Student: Which surface of the target, an anti-sigma factor antagonist from Actinomycetota, does this 94-residue minibinder cover?

The target sequence is MEITTDTIGPVTVIGLTGQLDSRSAPAAQERILSLLPDSRPVLLDLTGVSYLSSAGLRTMLLVYRRARTVDSFIALVGLSAELRGVMAATGFLRFFVVADCVADGLEIVRAAEPREEAT

The starting binder is NNNSEKFELIDIEEMKKMVEYPAKNNEEILEEVFDIQFDQFDKLWKLYEKFMKEEKKKDKKETKEELEKIQKKLQALFELMVELMDFIDENKKN

A model of the two together, with the target as the first chain:
């Protein structure tokens, strides 16, 4: 599992590549949680994720918990149709905003902050 | 022989009552309860994956009915785990 980070304006983009399973989940959890900003929006880019086990779902739940704790808006981008179906079946998607790609996710974040830019 | 009925959800209101009074180990108890619930979620998820493979092969009505029951239990258990997480975090602040 490879993890990257980038900043696009006020938005933190965390990219995951590979499989999120029982072998990769502990290191991924530590890294993602350390990269979450306080009170700033986050896009979790899952375009490169090919597999998500129950350990991976646990990691995503803990990321959600952290985002709540630090008042960060979080969205998932780039889920494959298969992974989206898995996460929908478990009820997981009710806790995340979802977009098709980073560009769409950025538009959602910009729409969520319209008052500050409408001056 | 209903496979999804093996998995029992905790009564979160009962858990909240058990830790109402401050005690040194309340956080440890709550985190252990969360881990037990996640272990059940993991087992139920593996059962769901098994039935999904069987449904793709045979497309039986009984398999579809079991998948629906398992999915509802997965969703209920996940929502309970989120509620428990929120309670644990609120309890730490107090």
């Amino acid at each position: 599992m490879e993890i990257t980070t980038d900043t696009i304006g006020p938005v933190t983009v965390i990219g995951l590549t590979g499989q999120l399973d029982s072998r990769s989940a502990p290191a991924a959890q530590e890294r993602i949680l350390s990269l979450l900003p306080d009170s700033r929006p986050v896009l979790l880019d899952l375009t490169g994720v090919s597999y998500l086990s129950s350990a991976g779902l646990r990691t995503m739940l803990l990321v959600y918990r952290r985002a709540r704790t630090v008042d960060s808006f979080i969205a998932l981008v780039g889920l494959s149709a298969e992974l989206r179906g898995v996460m929908a079946a478990t009820g997981f998607l009710r806790f995340f905003v979802v977009a098709d790609c980073v560009a769409d996710g950025l538009e959602i974040v910009r729409a969520a902050e319209p008052r500050e830019e409408a001056t | 022989n209903n496979n999804s009925e093996k998995f029992e959800l905790i009564d979160i209101e009962e858990m909240k009552k058990m830790v109402e009074y401050p005690a040194k180990n309340n956080e440890e108890i709550l985190e252990e309860v969360f881990d037990i619930q996640f272990d059940q979620f993991d087992k139920l998820w593996k059962l769901y994956e098994k039935f999904m493979k069987e449904e793709k092969k045979k497309d039986k009505k009984e398999t579809k009915e079991e998948l629906e029951k398992i999915q509802k239990k997965l969703q209920a258990l996940f929502e309970l785990m989120v509620e428990l997480m929120d309670f644990i975090d609120e309890n730490k602040k107090n």

Tutor: A mostly helical patch. The target's Leu57, Leu61, Val86, Thr90, Phe92 and Phe95 offer largely nonpolar surface, bordered by Ser54 and by Arg58, Arg65, Arg68 and Arg94. The binder lays its second and third helices across it. All structures and binding effects here come from computation, not measurement.

Student: Each trial mutates the best design so far, the template. Where does Q71W stand relative to the starting one?

Tutor: Behind it, in the prediction. The binder's Gln71, in helix 3, rests against the target's Ala89. With tryptophan, the binder cannot be placed with confidence, so there are no new contacts to interpret. The large ring may be hard to accommodate.

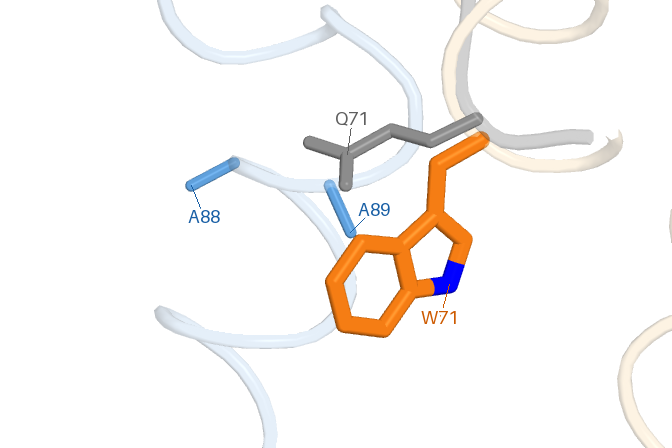
Q71W beside the target's Ala88 and Ala89, with the old side chain gray, the new one orange and target residues blue. These views use one predicted model apiece and draw its polar contacts as dashes; the text counts only contacts that most of the models share.

Student: After F38W, how well does the binder bind?

Tutor: Probably better than before, by prediction. In helix 2, Phe38 lies against the target's Arg58, while tryptophan also reaches Ser54 and Leu57. The broader ring plausibly buries more surface while still covering the arginine. This becomes the template.

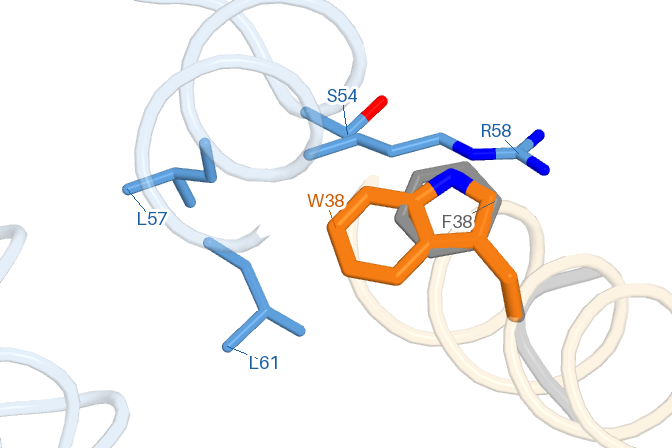
F38W with the target's Ser54, Leu57, Arg58 and Leu61.

Student: How should K57E be ranked against that template?

Tutor: Level in predicted binding, so the template stays. Neither lysine nor glutamate at this helix 2 position keeps steady contact with the target, which may be why reversing the charge matters little. Elsewhere, the binder's Asp89 gains a hydrogen bond to the target's Thr69.

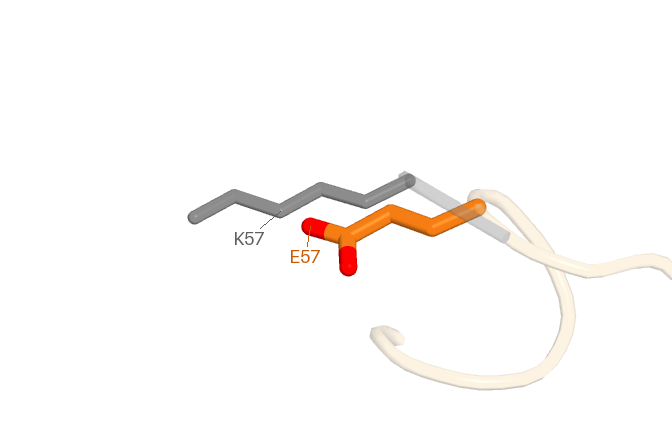
K57E, with no target residue near enough to be drawn.

Student: Where does W45F stand?

Tutor: It is predicted to be ahead. In the template, Trp45 of helix 2 meets the target's Ser54, Val86 and Thr90. Phenylalanine keeps these and reaches Leu57 too, suggesting that the smaller ring settles better into this spot. W45F joins F38W in the template.

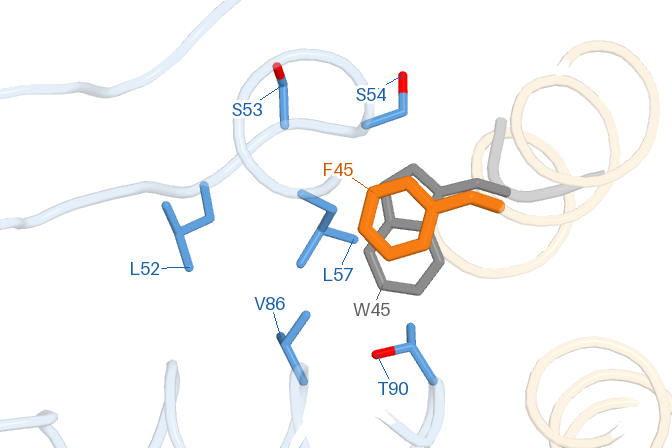
W45F among the target's Ser54, Leu57, Val86 and Thr90.

Student: How well does it bind after D35P and L74H together?

Tutor: Probably less well, according to the model, so neither is kept. Proline at 35 gives up aspartate's salt bridge to the target's Arg58 and may disturb helix 2. Histidine at 74, in helix 3, touches the target's Thr90 as leucine does, but is more polar. The binder's Glu31 also loses its bridge to Arg65, and its Gln75 loses packing against Ala89 and Thr90. Either mutation could be responsible.

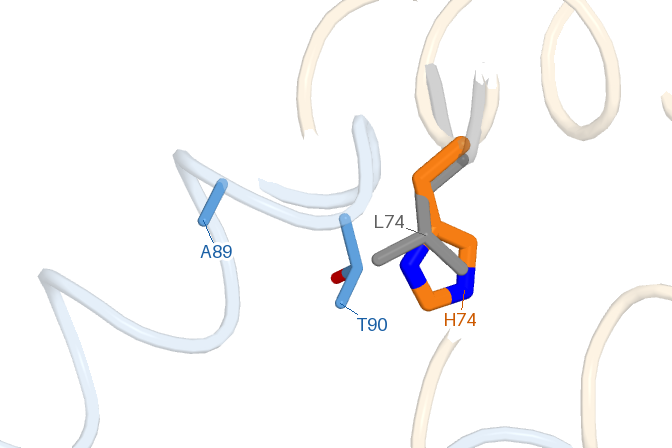
L74H near the target's Ala89 and Thr90.

Student: How should E79L be ranked?

Tutor: Level with the template in the prediction, and it is not adopted. Glu79, in helix 3, forms a salt bridge with the target's Arg94, whereas leucine only grazes Phe95. The bridge appears dispensable, perhaps because water competes for both charges.

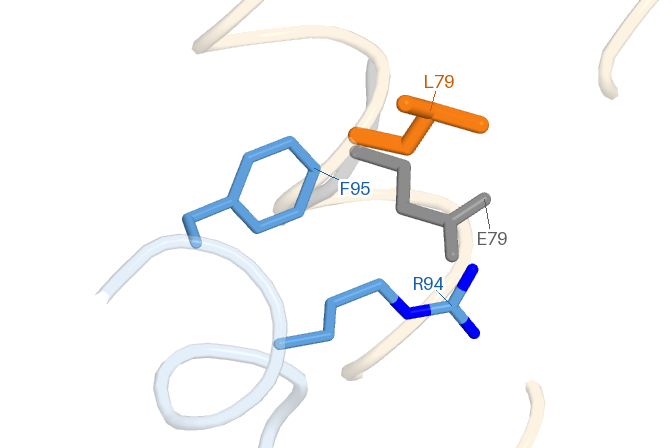
E79L with the target's Arg94 and Phe95.

Student: Where does Q71L stand?

Tutor: Behind in predicted binding, so Gln71 stays. Leucine still touches the target's Ala89, and the binder's Phe41 gains contact with Ser54. However, the binder's Gln75 loses its hydrogen bond to the Ala88 backbone and its packing against Ala89. A nonpolar neighbor may unsettle that polar arrangement.

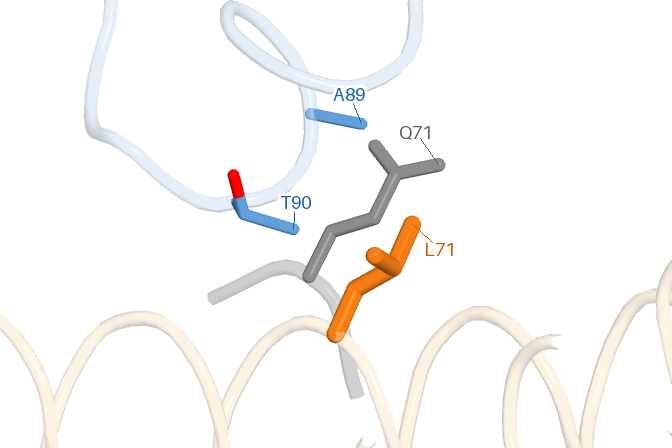
Q71L beside the target's Ala89 and Thr90.

Student: After F45Y with Q75Y, how well does it bind?

Tutor: The prediction is probably less well, and both are dropped. Tyr45 keeps phenylalanine's contacts, adding the target's Ser53 and a hydrogen bond to the Leu52 backbone. Tyr75, in helix 3, still touches Thr90 and Gly91 and hydrogen-bonds to Arg94, but gives up glutamine's bonds to the backbone of Ala88 and Ala89. Both it and the binder's Tyr48 lose contact with Ala89. Those losses may outweigh the gains, though the pairing prevents blaming either mutation.

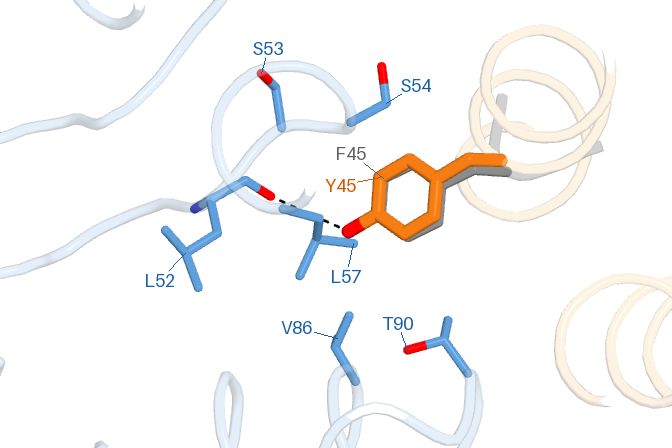
F45Y with the target's Leu52, Ser53, Ser54, Leu57, Val86 and Thr90.

Student: How should D86G be ranked?

Tutor: It is computed to be level, leaving the template unchanged. Asp86, in helix 3, pairs with the target's Arg68, which glycine scarcely reaches. The binder also loses the bridge from Asp35 to Arg58 and the packing of Gln75 against Thr90. These contacts seem to contribute little here.

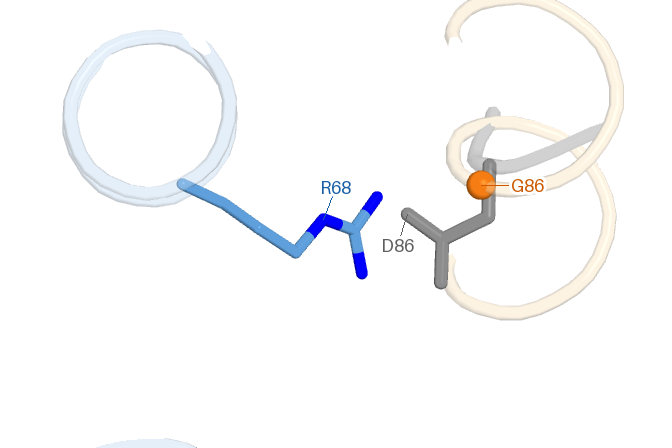
D86G near the target's Arg68.

Student: Where does Q71E stand?

Tutor: Level, by prediction, and it is not carried forward. Glutamate leans on the target's Ala89 just as glutamine does. Since tryptophan and leucine both fare worse, this position seems to suit a polar side chain of glutamine's shape, charged or not.

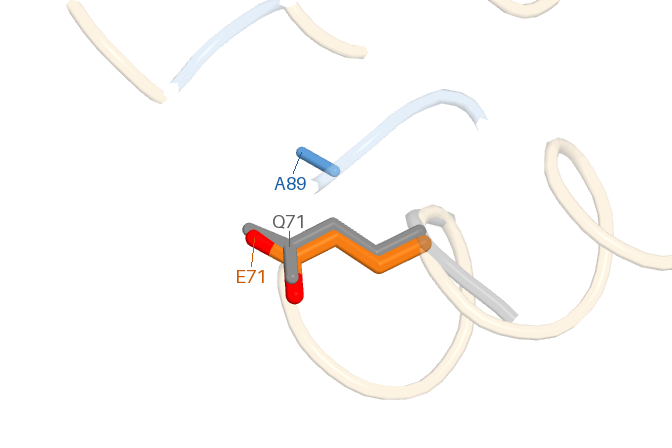
Q71E beside the target's Ala89.

Student: How well does it bind after F45L and E79D?

Tutor: Probably less well in the model, so the template stands. Leu45 retains only the target's Ser54, losing Leu57, Val86 and Thr90, and the binder's Glu49 loses a hydrogen bond to Tyr51. Asp79 preserves the bridge to Arg94. I suspect leucine is too small to fill the ring's space, but this trial does not isolate it.

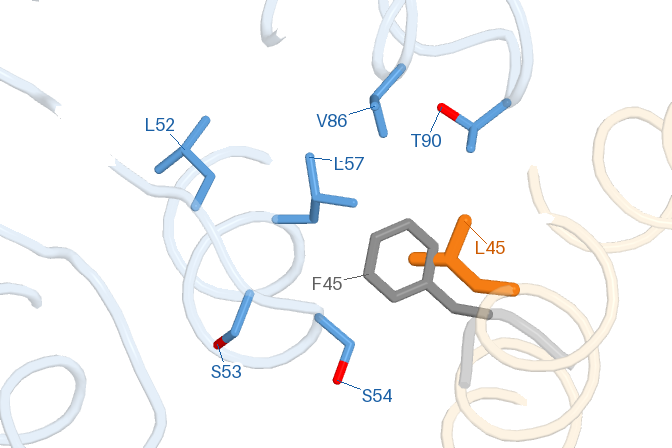
F45L with the target's Ser54, Leu57, Val86 and Thr90.

Student: How should D35E with F78L be ranked?

Tutor: Above the template in predicted binding, and both mutations are carried forward. Glu35 keeps the salt bridge to the target's Arg58. Leu78, in helix 3, meets the same target residues as phenylalanine: Leu61, Gly91, Phe92 and Phe95. Elsewhere, the binder's Trp38, Met81 and Val82 pick up contacts with Ser54, Leu61 and Tyr64 respectively, while its Gln75 loses packing against Ala89. A smaller residue at 78 might let the helices settle closer, or the longer acid might reach its arginine more comfortably. Neither can be credited alone.

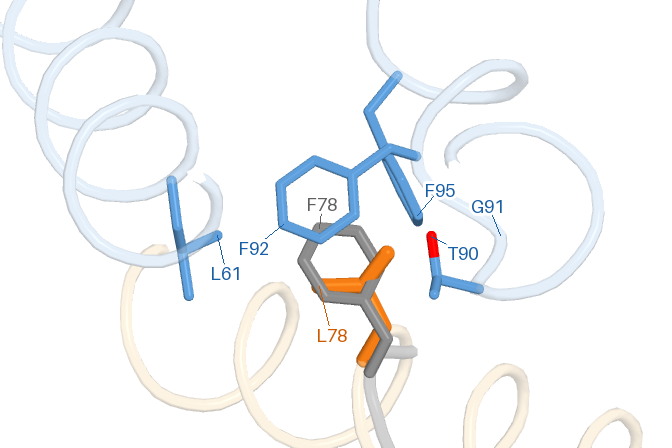
F78L among the target's Leu61, Thr90, Gly91, Phe92 and Phe95.

Student: Where does Y48W stand against this new template?

Tutor: The prediction puts it level, so Tyr48 remains in helix 2. Tyrosine touches the target's Ala89, and tryptophan extends to Val86 as well. There seems to be room for the larger ring, but no evident reward.

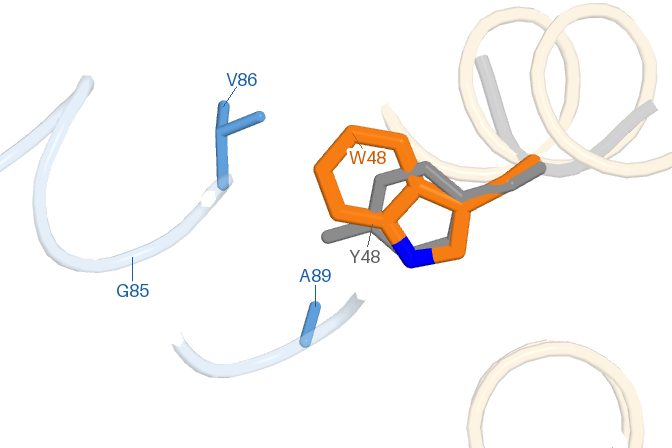
Y48W with the target's Gly85, Val86 and Ala89.

Student: After M85L and N94Q, how well does it bind?

Tutor: Probably about as well as before, the model suggests, and neither is kept. Leu85, in helix 3, lies against the target's Leu61 and Arg65, as methionine does. The binder's last residue, 94, sits in a loop and has no lasting target contact as asparagine or glutamine.

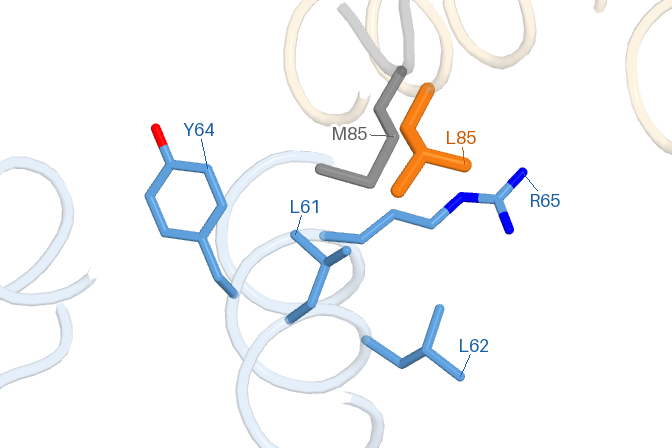
M85L with the target's Leu61, Leu62, Tyr64 and Arg65.

Student: How should M85L alone be ranked?

Tutor: Also level in the prediction, so Met85 stays. Leucine again meets the target's Leu61 and Arg65. The binder's Phe41 trades Phe92 for Leu57, and its Glu31 loses the bridge to Arg65. Either medium-sized nonpolar side chain apparently serves at 85.

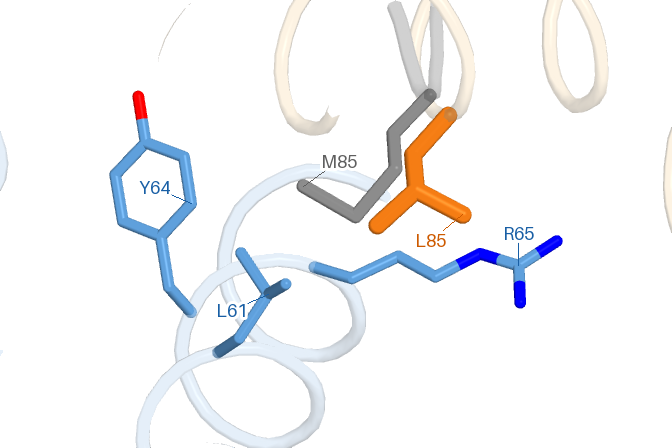
M85L beside the target's Leu61, Tyr64 and Arg65.

Student: Where does E79A stand?

Tutor: Level in computed binding, with no change of template. Glu79 here bridges to the target's Arg94 and rests against Phe95, while alanine merely brushes Phe95. As with leucine, removing the charge has no clear cost.

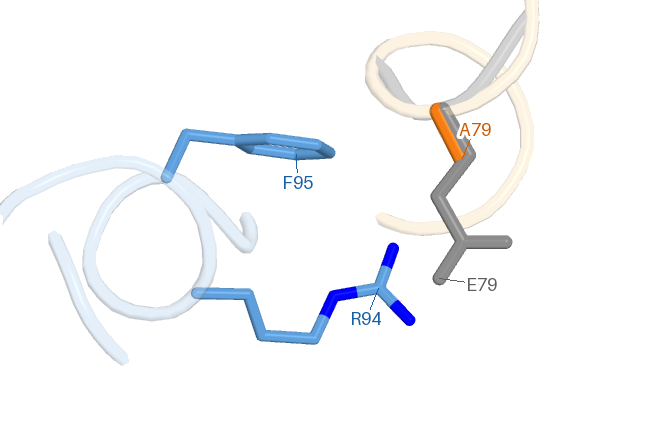
E79A near the target's Arg94 and Phe95.

Student: After E31I, how well does it bind?

Tutor: Probably about as well, by prediction, so Glu31 remains in helix 2. Isoleucine gives up the salt bridge to the target's Arg65 and finds no stable contact. The binder's Asp89 also pairs with that arginine in the template, which may soften the loss.

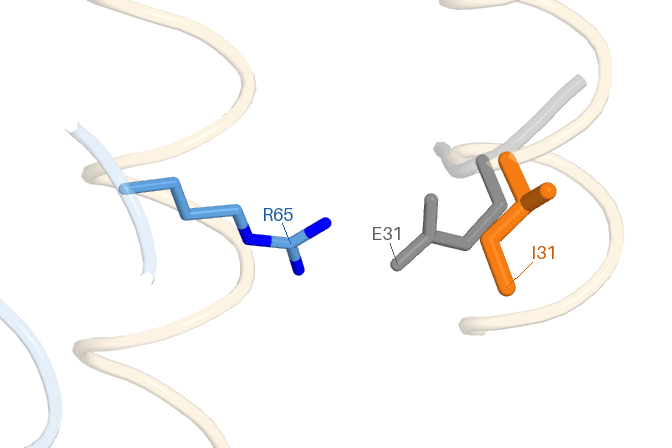
E31I near the target's Arg65.

Student: Which design is best overall?

Tutor: The one carrying D35E, F38W, W45F and F78L. It is predicted to bind far better than the start, and its interface is modelled with confidence.

Its sequence is NNNSEKFELIDIEEMKKMVEYPAKNNEEILEEVFEIQWDQFDKLFKLYEKFMKEEKKKDKKETKEELEKIQKKLQALLELMVELMDFIDENKKN

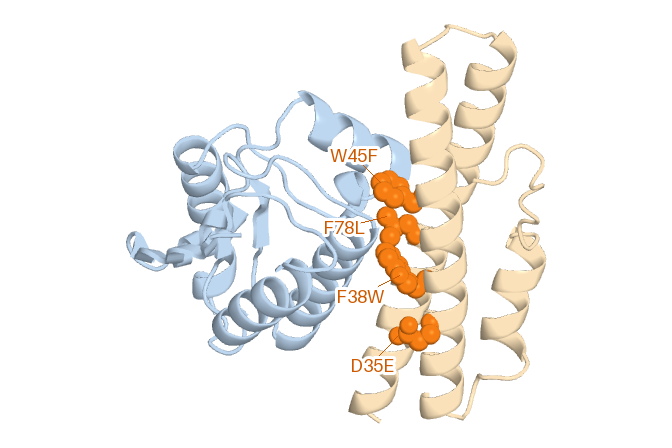
The whole final complex, with the target pale blue, the binder pale orange and side chains that differ from the start as orange spheres.

Student: So what does this target want from a binder?

Tutor: The predictions favor a well-fitted nonpolar core. That means tryptophan at binder position 38, across the target's Ser54, Leu57, Arg58 and Leu61, and phenylalanine at 45, against Leu57, Val86 and Thr90. Leucine at 78 suits the patch of Leu61, Phe92 and Phe95, though its advantage appears only together with glutamate at 35, facing Arg58. Methionine or leucine serves at 85, and tyrosine or tryptophan at 48.

Beside the target's Ala88 and Ala89, they favor polar residues: glutamine or glutamate at binder position 71, and tentatively glutamine at 75 for its hydrogen bonds to the target's backbone. The binder's acids at 31, 79 and 86 complement the bordering arginines, but each can be replaced singly at little predicted cost.

The predictions argue against tryptophan or leucine at 71. Leucine or tyrosine at 45, tyrosine at 75, proline at 35 and histidine at 74 also call for caution, although each fares worse only as part of a pair.